Nanobody design against a DUF4430 domain

A phenylalanine on a helix of the target offers its ring to several side chains of the starting nanobody at once. Nearby lie strands bearing leucines and aromatic residues, and loops bearing a tyrosine and a histidine. The target is a DUF4430 domain-containing protein from Entelegynae, possibly just one domain of it. Every structure and outcome here is computed, and no binding measurement backs any of them.

Target sequence: MRVQYSLNIGDEKDIVHTIFLRVPGNITVFEVMQLAQDADAKYKFQGKKMREQLLIYDIAGITNDFEDGKFWLLYVGKDAESMRYTNESPDKIALQDGTHIVMWYKKAHI

Starting nanobody (VHH): EVQLVESGGGVVQPGGSLRLSCVASRINYNPILVAWYRQTPGNQRDWLATIDFFGNTKYADSVKGRFTVSRDNAKNTVYLQMNSLRPEDTALYYCRDLVLDYWGQGTLVTVSS

Backbone model:
């Protein structure tokens, strides 16, 4: 199964990093993120699990910023027009072949 | 479809207290950033308080010290504890998911002597 995983940094995608992975079938977004960080330290992340929810709050040393309203937001889809935000826990999101995963550090609506 | 549902509104005397709840309608929906607003007829919605997934909070000056926002991530619920209520707090209260820009339907709070 082939997946694409991108980091978008900034509201205007000021910095974009992309990794292409060949992964086993029946794996989750979280497992792709683990494989990515093992392959390239640029994808190193920190998460916190609260009961049944895993929140990713730091990637590549860039941390969620409550004061400035900037957060790592998860998008999943097949292409740029099909990307959808999800707040589901990454360890519960199953993937299909050719899925694009985007973690996007941007301002929320305030 | 994801929905936010406010509850806990009602009629209360001045100086009284109420606790509002904002519940997400879907299992596994857990909003990262939630705010409370209120609205009186003919006016725009006023921001009151914001809370993130980790429990960081901030408040409008008009309610600081009287209102407390909190959350229980296991129940997908955000609360607004309102103490020392005044007639000027009478309004329709909304929660809002600030990432999705989605509003609940509102719950009415009436503070009357």
């Amino acid at each position: 199964m082939r997946v694409q995983y991108s980091l978008n940094i900034g509201d205007e995608k000021d910095i974009v990093h992309t990794i292409f992975l060949r992964v086993p079938g029946n794996i989750t977004v979280f497992e792709v993120m683990q494989l990515a960080q093992d392959a390239d330290a640029k994808y190193k992340f920190q998460g916190k699990k609260m009961r049944e929810q895993l929140l990713i709050y730091d990637i590549a040393g860039i941390t969620n910023d409550f004061e400035d309203g900037k957060f790592w937001l998860l998008y999943v889809g097949k292409d740029a027009e099909s990307m959808r935000y999800t707040n589901e826990s990454p360890d519960k999101i199953a993937l299909q072949d050719g899925t694009h995963i985007v973690m996007w550090y941007k301002k929320a609506h305030i | 479809e994801v929905q936010l549902v406010e509850s806990g509104g009602g009629v209360v005397q001045p100086g009284g207290s109420l606790r509002l709840s904002c519940v997400a309608s879907r299992i596994n929906y857990n909003p990262i950033l939630v705010a409370w607003y209120r609205q009186t007829p003919g006016n725009q919605r006023d921001w009151l308080a914001t809370i993130d997934f980790f429990g960081n909070t901030k408040y409008a000056d008009s309610v600081k010290g009287r209102f407390t926002v909190s959350r229980d991530n296991a129940k997908n619920t955000v609360y607004l504890q309102m103490n020392s209520l005044r007639p000027e707090d009478t309004a329709l209260y909304y929660c809002r998911d600030l990432v999705l820009d989605y509003w609940g339907q509102g719950t009415l709070v009436t503070v009357s002597s």

Numbering runs sequentially along each chain, without an antibody scheme. All changes are in the nanobody, whose binding loops are CDR1, CDR2 and CDR3. Each design is built from and compared with the baseline, the best design so far.

1. Problem: Val99 in CDR3 packs against target Leu73 and Tyr85. What does V99W do? Solution: The design is a poorer predicted binder and is set aside. No reliable binding pose emerges, so its contacts are unknown. The indole ring is probably too large for the space valine occupies.

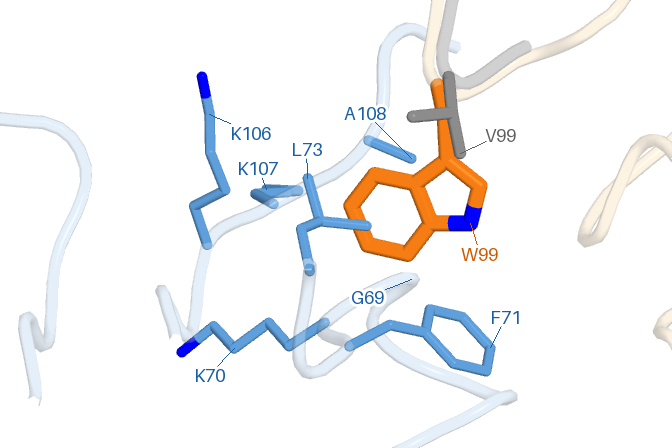
V99W near target Phe71 and Leu73, with the old side chain gray, the new one orange and target residues blue. The close-ups each come from a single predicted structure, whose polar contacts are dashed; the discussion ignores those that don't recur across predictions.

2. Problem: In CDR2, Phe53 touches target Met50 and Leu55, while Phe54 rests on target Lys48, Leu55 and Tyr57. How does F53P+F54R fare? Solution: Predicted binding is sharply reduced, and the baseline stays. The complex cannot be modelled with confidence. Proline may distort the loop, and arginine would bring positive charge near target Lys48; either could be responsible.

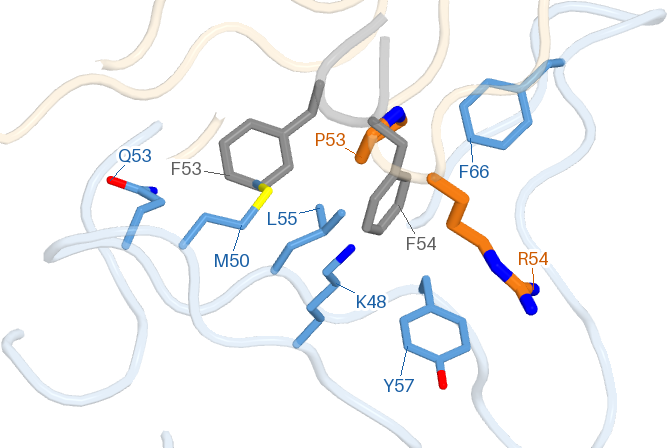
F53P+F54R beside target Lys48, Met50, Leu55 and Tyr57.

3. Problem: Leu33 in CDR1 contacts target Phe66 and Phe71, and Leu100 in CDR3 contacts target Tyr85. What follows from L33F+L100R? Solution: The pair is disfavored by the calculation and dropped. Its placement on the target is uncertain. A ring at 33 might crowd the two phenylalanines, or a charge at 100 might suit the tyrosine less well than leucine does.

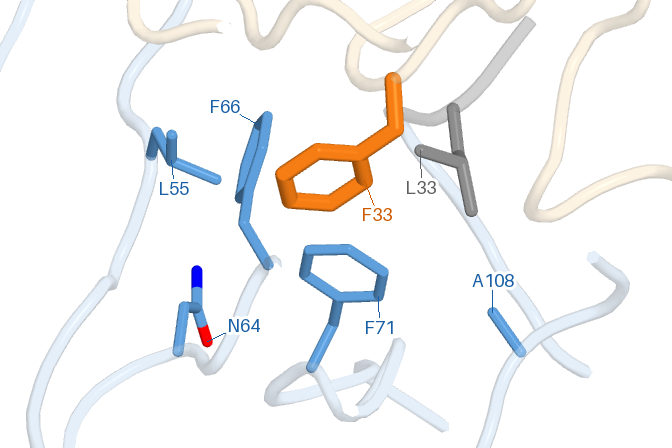
L33F with target Phe66 and Phe71.

4. Problem: Phe54 lies against target Lys48, Leu55 and Tyr57, and Leu98 in CDR3 forms a backbone-to-backbone hydrogen bond with target His109. What is the effect of F54Q+L98Y? Solution: It underperforms badly in silico and is not kept. No dependable pose is found. Glutamine gives up a broad nonpolar face, a plausible cost, though the tyrosine may contribute too.

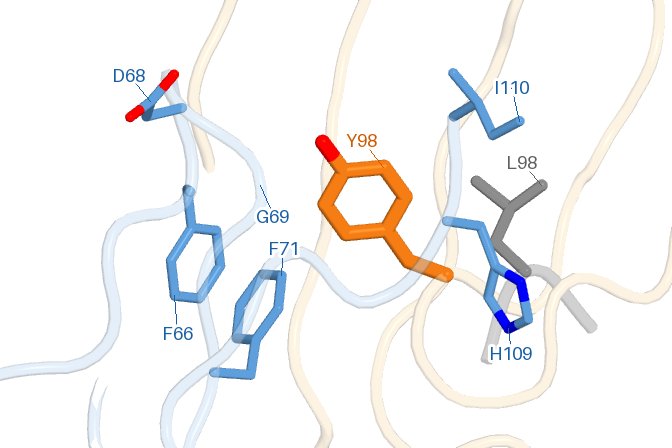
L98Y near target His109 and Ile110.

5. Problem: Asn28 in CDR1 only grazes target Gln53, Asn87, Glu88 and Lys92, while Val99 meets target Leu73 and Tyr85. What happens with N28F+V99A? Solution: Predicted binding is essentially unchanged, so the baseline stands. Phe28 packs against target Glu52 and Lys92 and makes a backbone hydrogen bond with target Ser89. Ala99 keeps Tyr85 but loses Leu73. Binder Arg26 gains a salt bridge to target Glu88, and binder Asp97 a hydrogen bond to target Asn87. These gains may offset the lost packing.

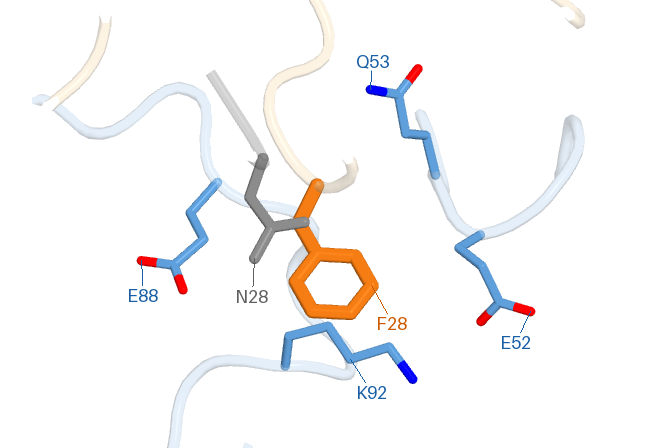
N28F among target Glu52, Gln53, Glu88 and Lys92.

6. Problem: Leu98 bonds through its backbone to target His109, and Asp101, also in CDR3, leans on the same histidine. What does L98F+D101W bring? Solution: It is expected to hurt greatly and is discarded. The model gives no trustworthy arrangement of the two proteins. Added bulk at either position could disturb the backbone pairing.

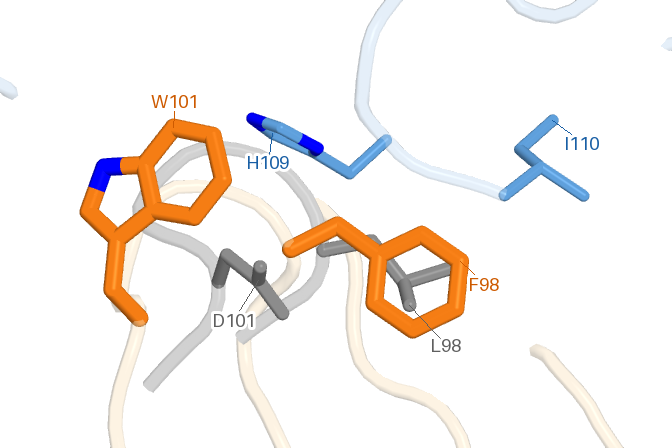
L98F+D101W laid onto the baseline's pose, beside target His109 and Ile110.

7. Problem: Asn56 in CDR2 sits against target Phe66. How does N56I compare? Solution: Predicted binding is reduced, and Asn56 stays. There is no convincing pose to inspect. A nonpolar residue seems a natural partner for a ring, but isoleucine branches next to the backbone and may fit this part of the loop poorly.

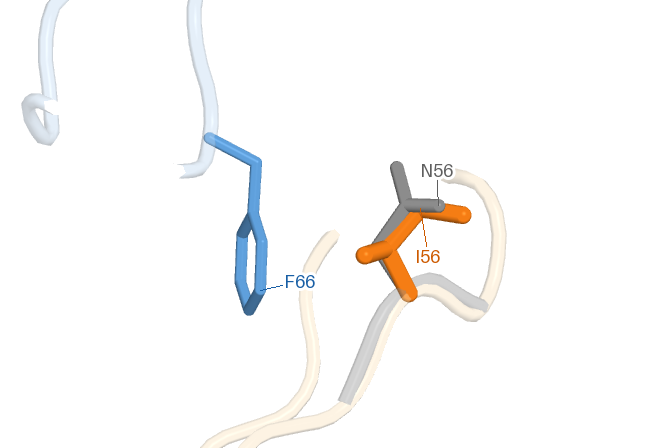
N56I laid onto the baseline's pose, next to target Phe66.

8. Problem: Pro31 in CDR1 brushes target Asn87, and Phe54 covers target Lys48, Leu55 and Tyr57. What comes of P31T+F54W? Solution: The calculation rates it about level with the baseline, which is retained. Thr31 makes no lasting contact. Trp54 keeps Leu55 and Tyr57 and trades Lys48 for target Phe71. Binder Asn30 gains a hydrogen bond to target Gln53, while binder Ile32 loses Leu55. Another aromatic apparently can serve on this largely nonpolar patch.

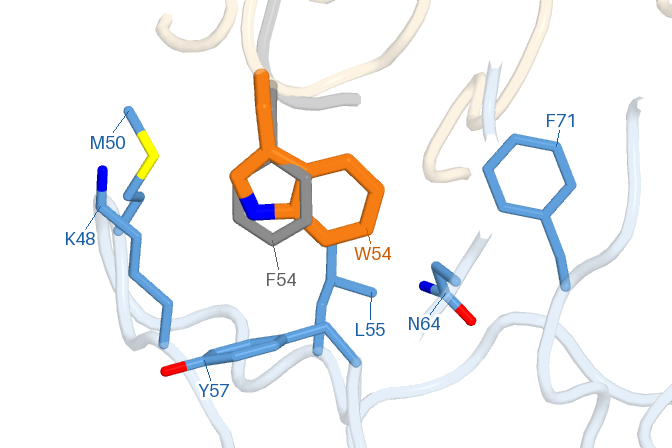
F54W with target Lys48, Leu55, Tyr57 and Phe71.

9. Problem: Leu98 pairs its backbone with that of target His109, and Leu100 touches target Tyr85. What does L98R+L100I do? Solution: This is a better predicted binder and becomes the baseline. Arg98 keeps the backbone pairing, adds a hydrogen bond to the backbone of His109 and packs against that residue. Ile100 still meets Tyr85, and binder Lys58 gains a salt bridge to target Glu67. Arginine's long reach and hydrogen-bond donors offer a likely explanation, but neither change is tested alone.

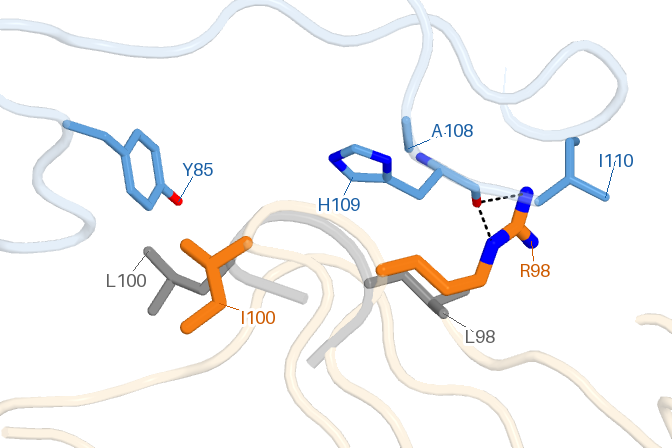
L98R+L100I with target Tyr85, His109 and Ile110.

10. Problem: Asp52 in CDR2 packs against target Phe66 and Phe71. How does D52W perform? Solution: It underperforms in silico and is left behind. Its binding pose remains unresolved. Despite the aromatic neighbors, there may be too little room for tryptophan, or the aspartate may help shape CDR2.

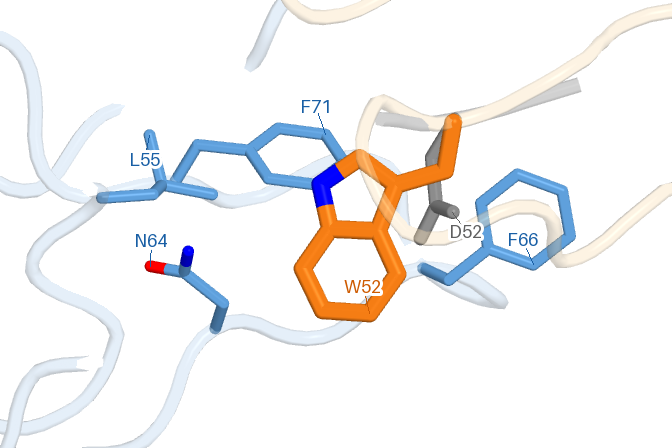
D52W near target Phe66 and Phe71.

11. Problem: Leu33 contacts target Phe66 and Phe71, and Arg96 in CDR3 hydrogen-bonds to the backbone of target Ile110. What is the result of L33S+R96G? Solution: The pair is expected to hurt and is not adopted. Ser33 only skims Phe66, and Gly96 holds no stable contact. Binder Asn30, Lys58 and Ala74 lose their links to target Asn87, Glu67 and Arg51, respectively. Binder Arg26, Ile27 and Tyr29 gain links to target Glu88, Glu52 and Gln53. The nanobody seems to shift, without recovering what the two longer side chains supplied.

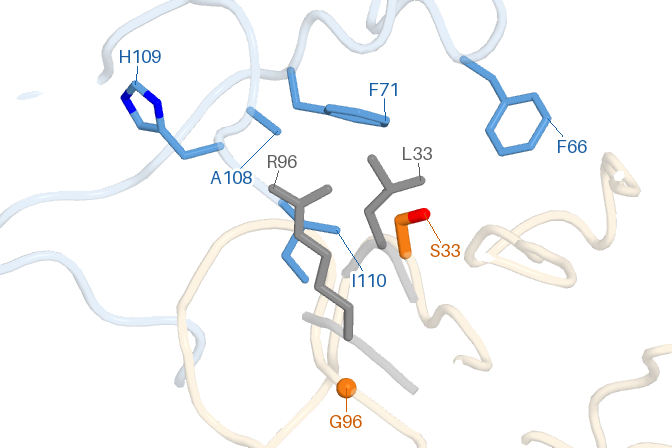
L33S+R96G with target Phe66, Phe71 and Ile110.

12. Problem: Ile32 in CDR1 rests on target Leu55 and Phe71, whereas Ile51 in CDR2 hardly reaches target Phe66. Where does I32Y+I51L lead? Solution: To a poorer predicted binder, so both isoleucines remain. The docking is uncertain. Tyrosine may overfill the space at 32, although an effect of Leu51 on the nanobody's own packing cannot be excluded.

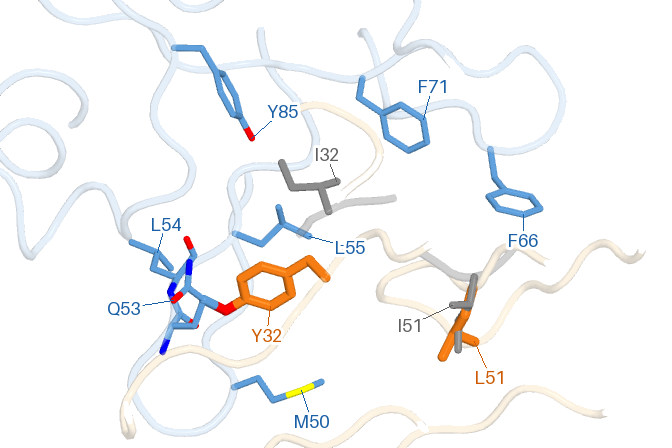
I32Y+I51L near target Leu55, Phe66 and Phe71.

13. Problem: Asn56 touches target Phe66, and Arg98 both packs against target His109 and hydrogen-bonds to its backbone. What about N56G+R98K? Solution: The calculation strongly disfavors it, and the baseline holds. No pose is reliable. Glycine removes a side chain and may loosen CDR2, while lysine keeps arginine's charge but lacks its flat hydrogen-bonding group. Their separate effects are unknown.

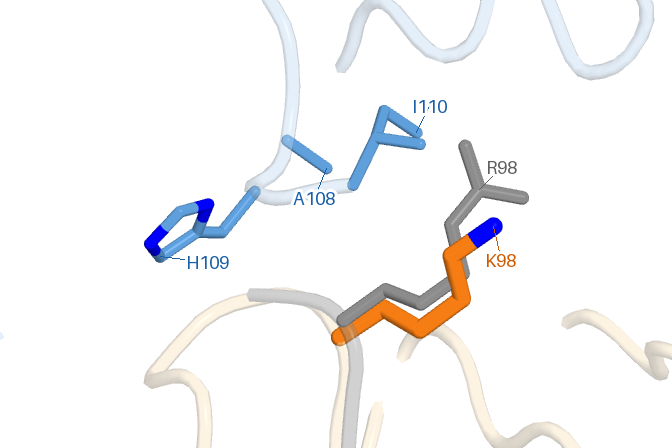
R98K beside target Ala108, His109 and Ile110.

14. Problem: Ile32 lies against target Leu55 and Phe71. What does I32W do? Solution: Predicted binding falls steeply, and the change is rejected. The nanobody has no well-defined position on the target. This single change, consistent with the tyrosine in design 12, suggests that 32 has little room for a large ring.

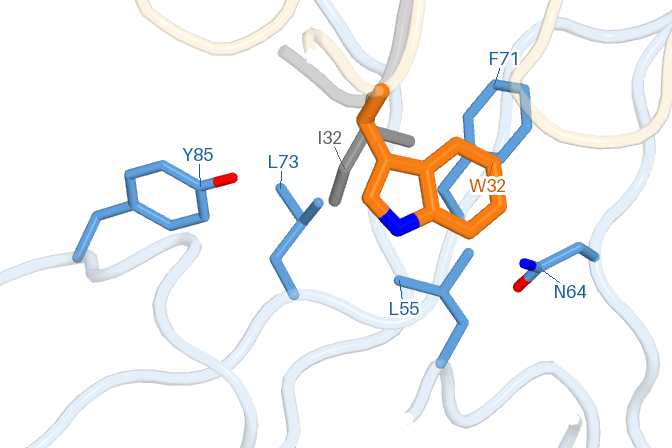
I32W among target Leu55, Phe71, Leu73 and Tyr85.

15. Problem: Val99 packs against target Leu73 and Tyr85. How does V99I fare? Solution: Predicted binding is greatly improved, giving a new baseline. Ile99 touches the same residues, so new partners do not explain the gain. Its extra carbon probably fills the nonpolar space more snugly, without the bulk of the tryptophan in design 1.

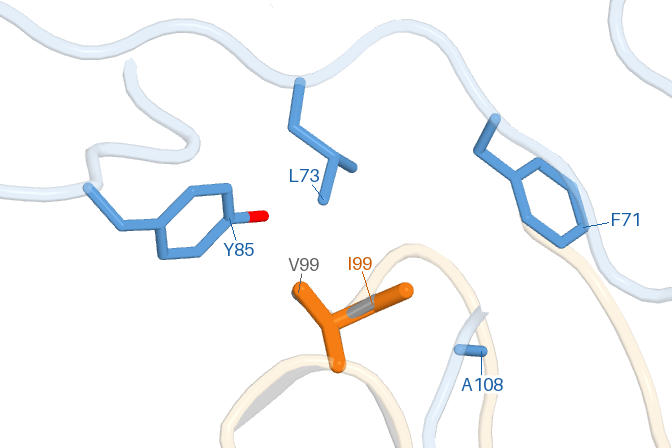
V99I with target Phe71, Leu73 and Tyr85.

16. Problem: Asn56 meets target Phe66, and Ile99 meets target Leu73 and Tyr85. What follows from N56S+I99V? Solution: The design is a far poorer predicted binder and is dropped. Ser56 and Val99 keep the same partners, so the contacts give no explanation. Undoing the gain of design 15 could account for much of the loss, leaving serine's share unclear.

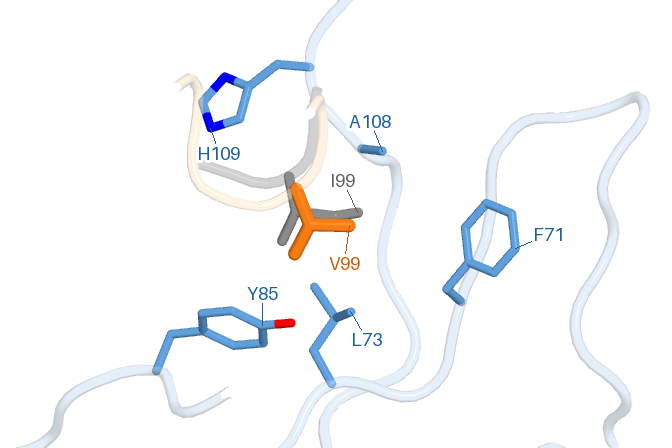
I99V with target Leu73 and Tyr85.

17. Problem: In the baseline, Phe53 contacts target Met50, Gln53 and Leu55, and Asn56 contacts target Phe66. What is the effect of F53V+N56A? Solution: It outperforms the baseline in silico and replaces it. Val53 keeps only Leu55, and Ala56 stays on Phe66. Binder Asp52 picks up packing against target Phe71, while binder Ile32 loses Leu55. Smaller side chains may let CDR2 settle more comfortably, but neither the contacts nor the pairing reveal which change matters.

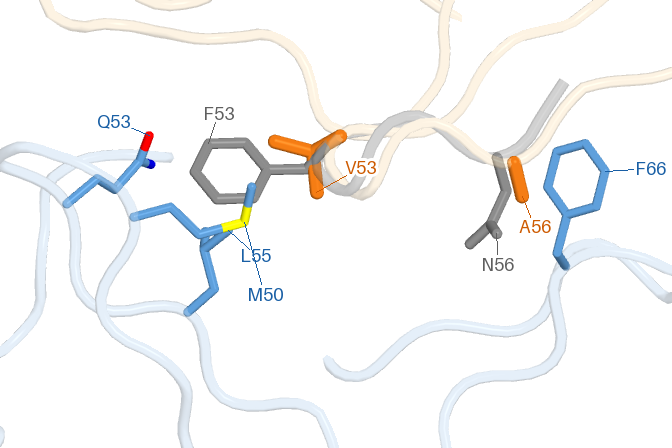
F53V+N56A with target Met50, Gln53, Leu55 and Phe66.

18. Problem: Thr57 in CDR2 makes only glancing contact with target Phe66. How does T57S compare? Solution: Predicted binding is about the same, and Thr57 is kept. Serine is equally marginal to the interface, so the missing methyl group probably contributes little.

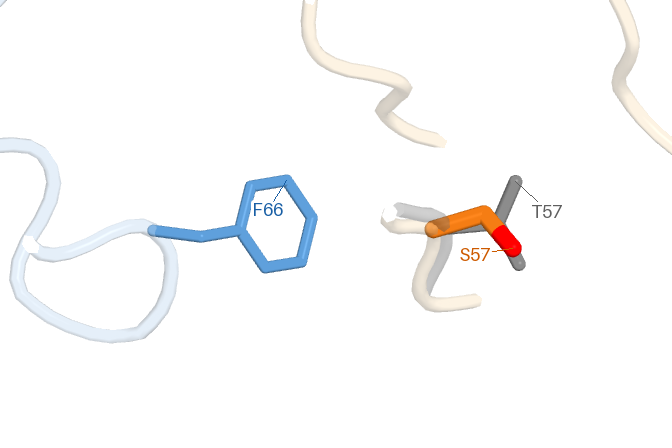
T57S near target Phe66.

The best design overall is design 17, which carries F53V+N56A+L98R+V99I+L100I. It is a far better predicted binder than the starting nanobody, and its interface is modelled with confidence.

Final sequence: EVQLVESGGGVVQPGGSLRLSCVASRINYNPILVAWYRQTPGNQRDWLATIDVFGATKYADSVKGRFTVSRDNAKNTVYLQMNSLRPEDTALYYCRDRIIDYWGQGTLVTVSS

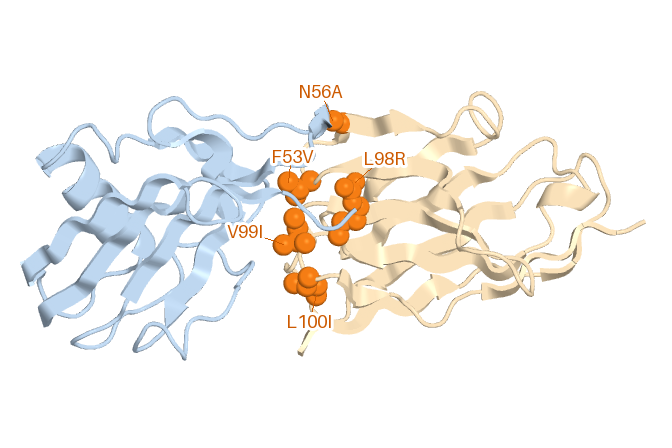
The final complex, with the target pale blue, the nanobody pale orange and side chains that differ from the start as orange spheres.

The predictions favor close-fitting side chains around this target's aromatic and aliphatic surface. The clearest preference is isoleucine at binder position 99, against target Leu73 and Tyr85, with Ile100 also on that tyrosine. Target Phe66 and Phe71 are covered by binder Ile32, Leu33, Thr50, Asp52, Ala56 and Lys58, none of them aromatic. A ring does appear to suit binder position 54, where phenylalanine meets target Lys48, Met50, Leu55 and Tyr57, and valine suffices at 53. At target His109 and Ile110, the favored design uses binder Arg96 and Arg98 to hydrogen-bond to the backbone.

The calculations disfavor tryptophan at binder positions 32, 52 and 99, and isoleucine at 56. With less certainty, because these changes come in pairs, they also argue against polar residues at 54, serine or phenylalanine at 33, and aromatic rings or lysine at 98.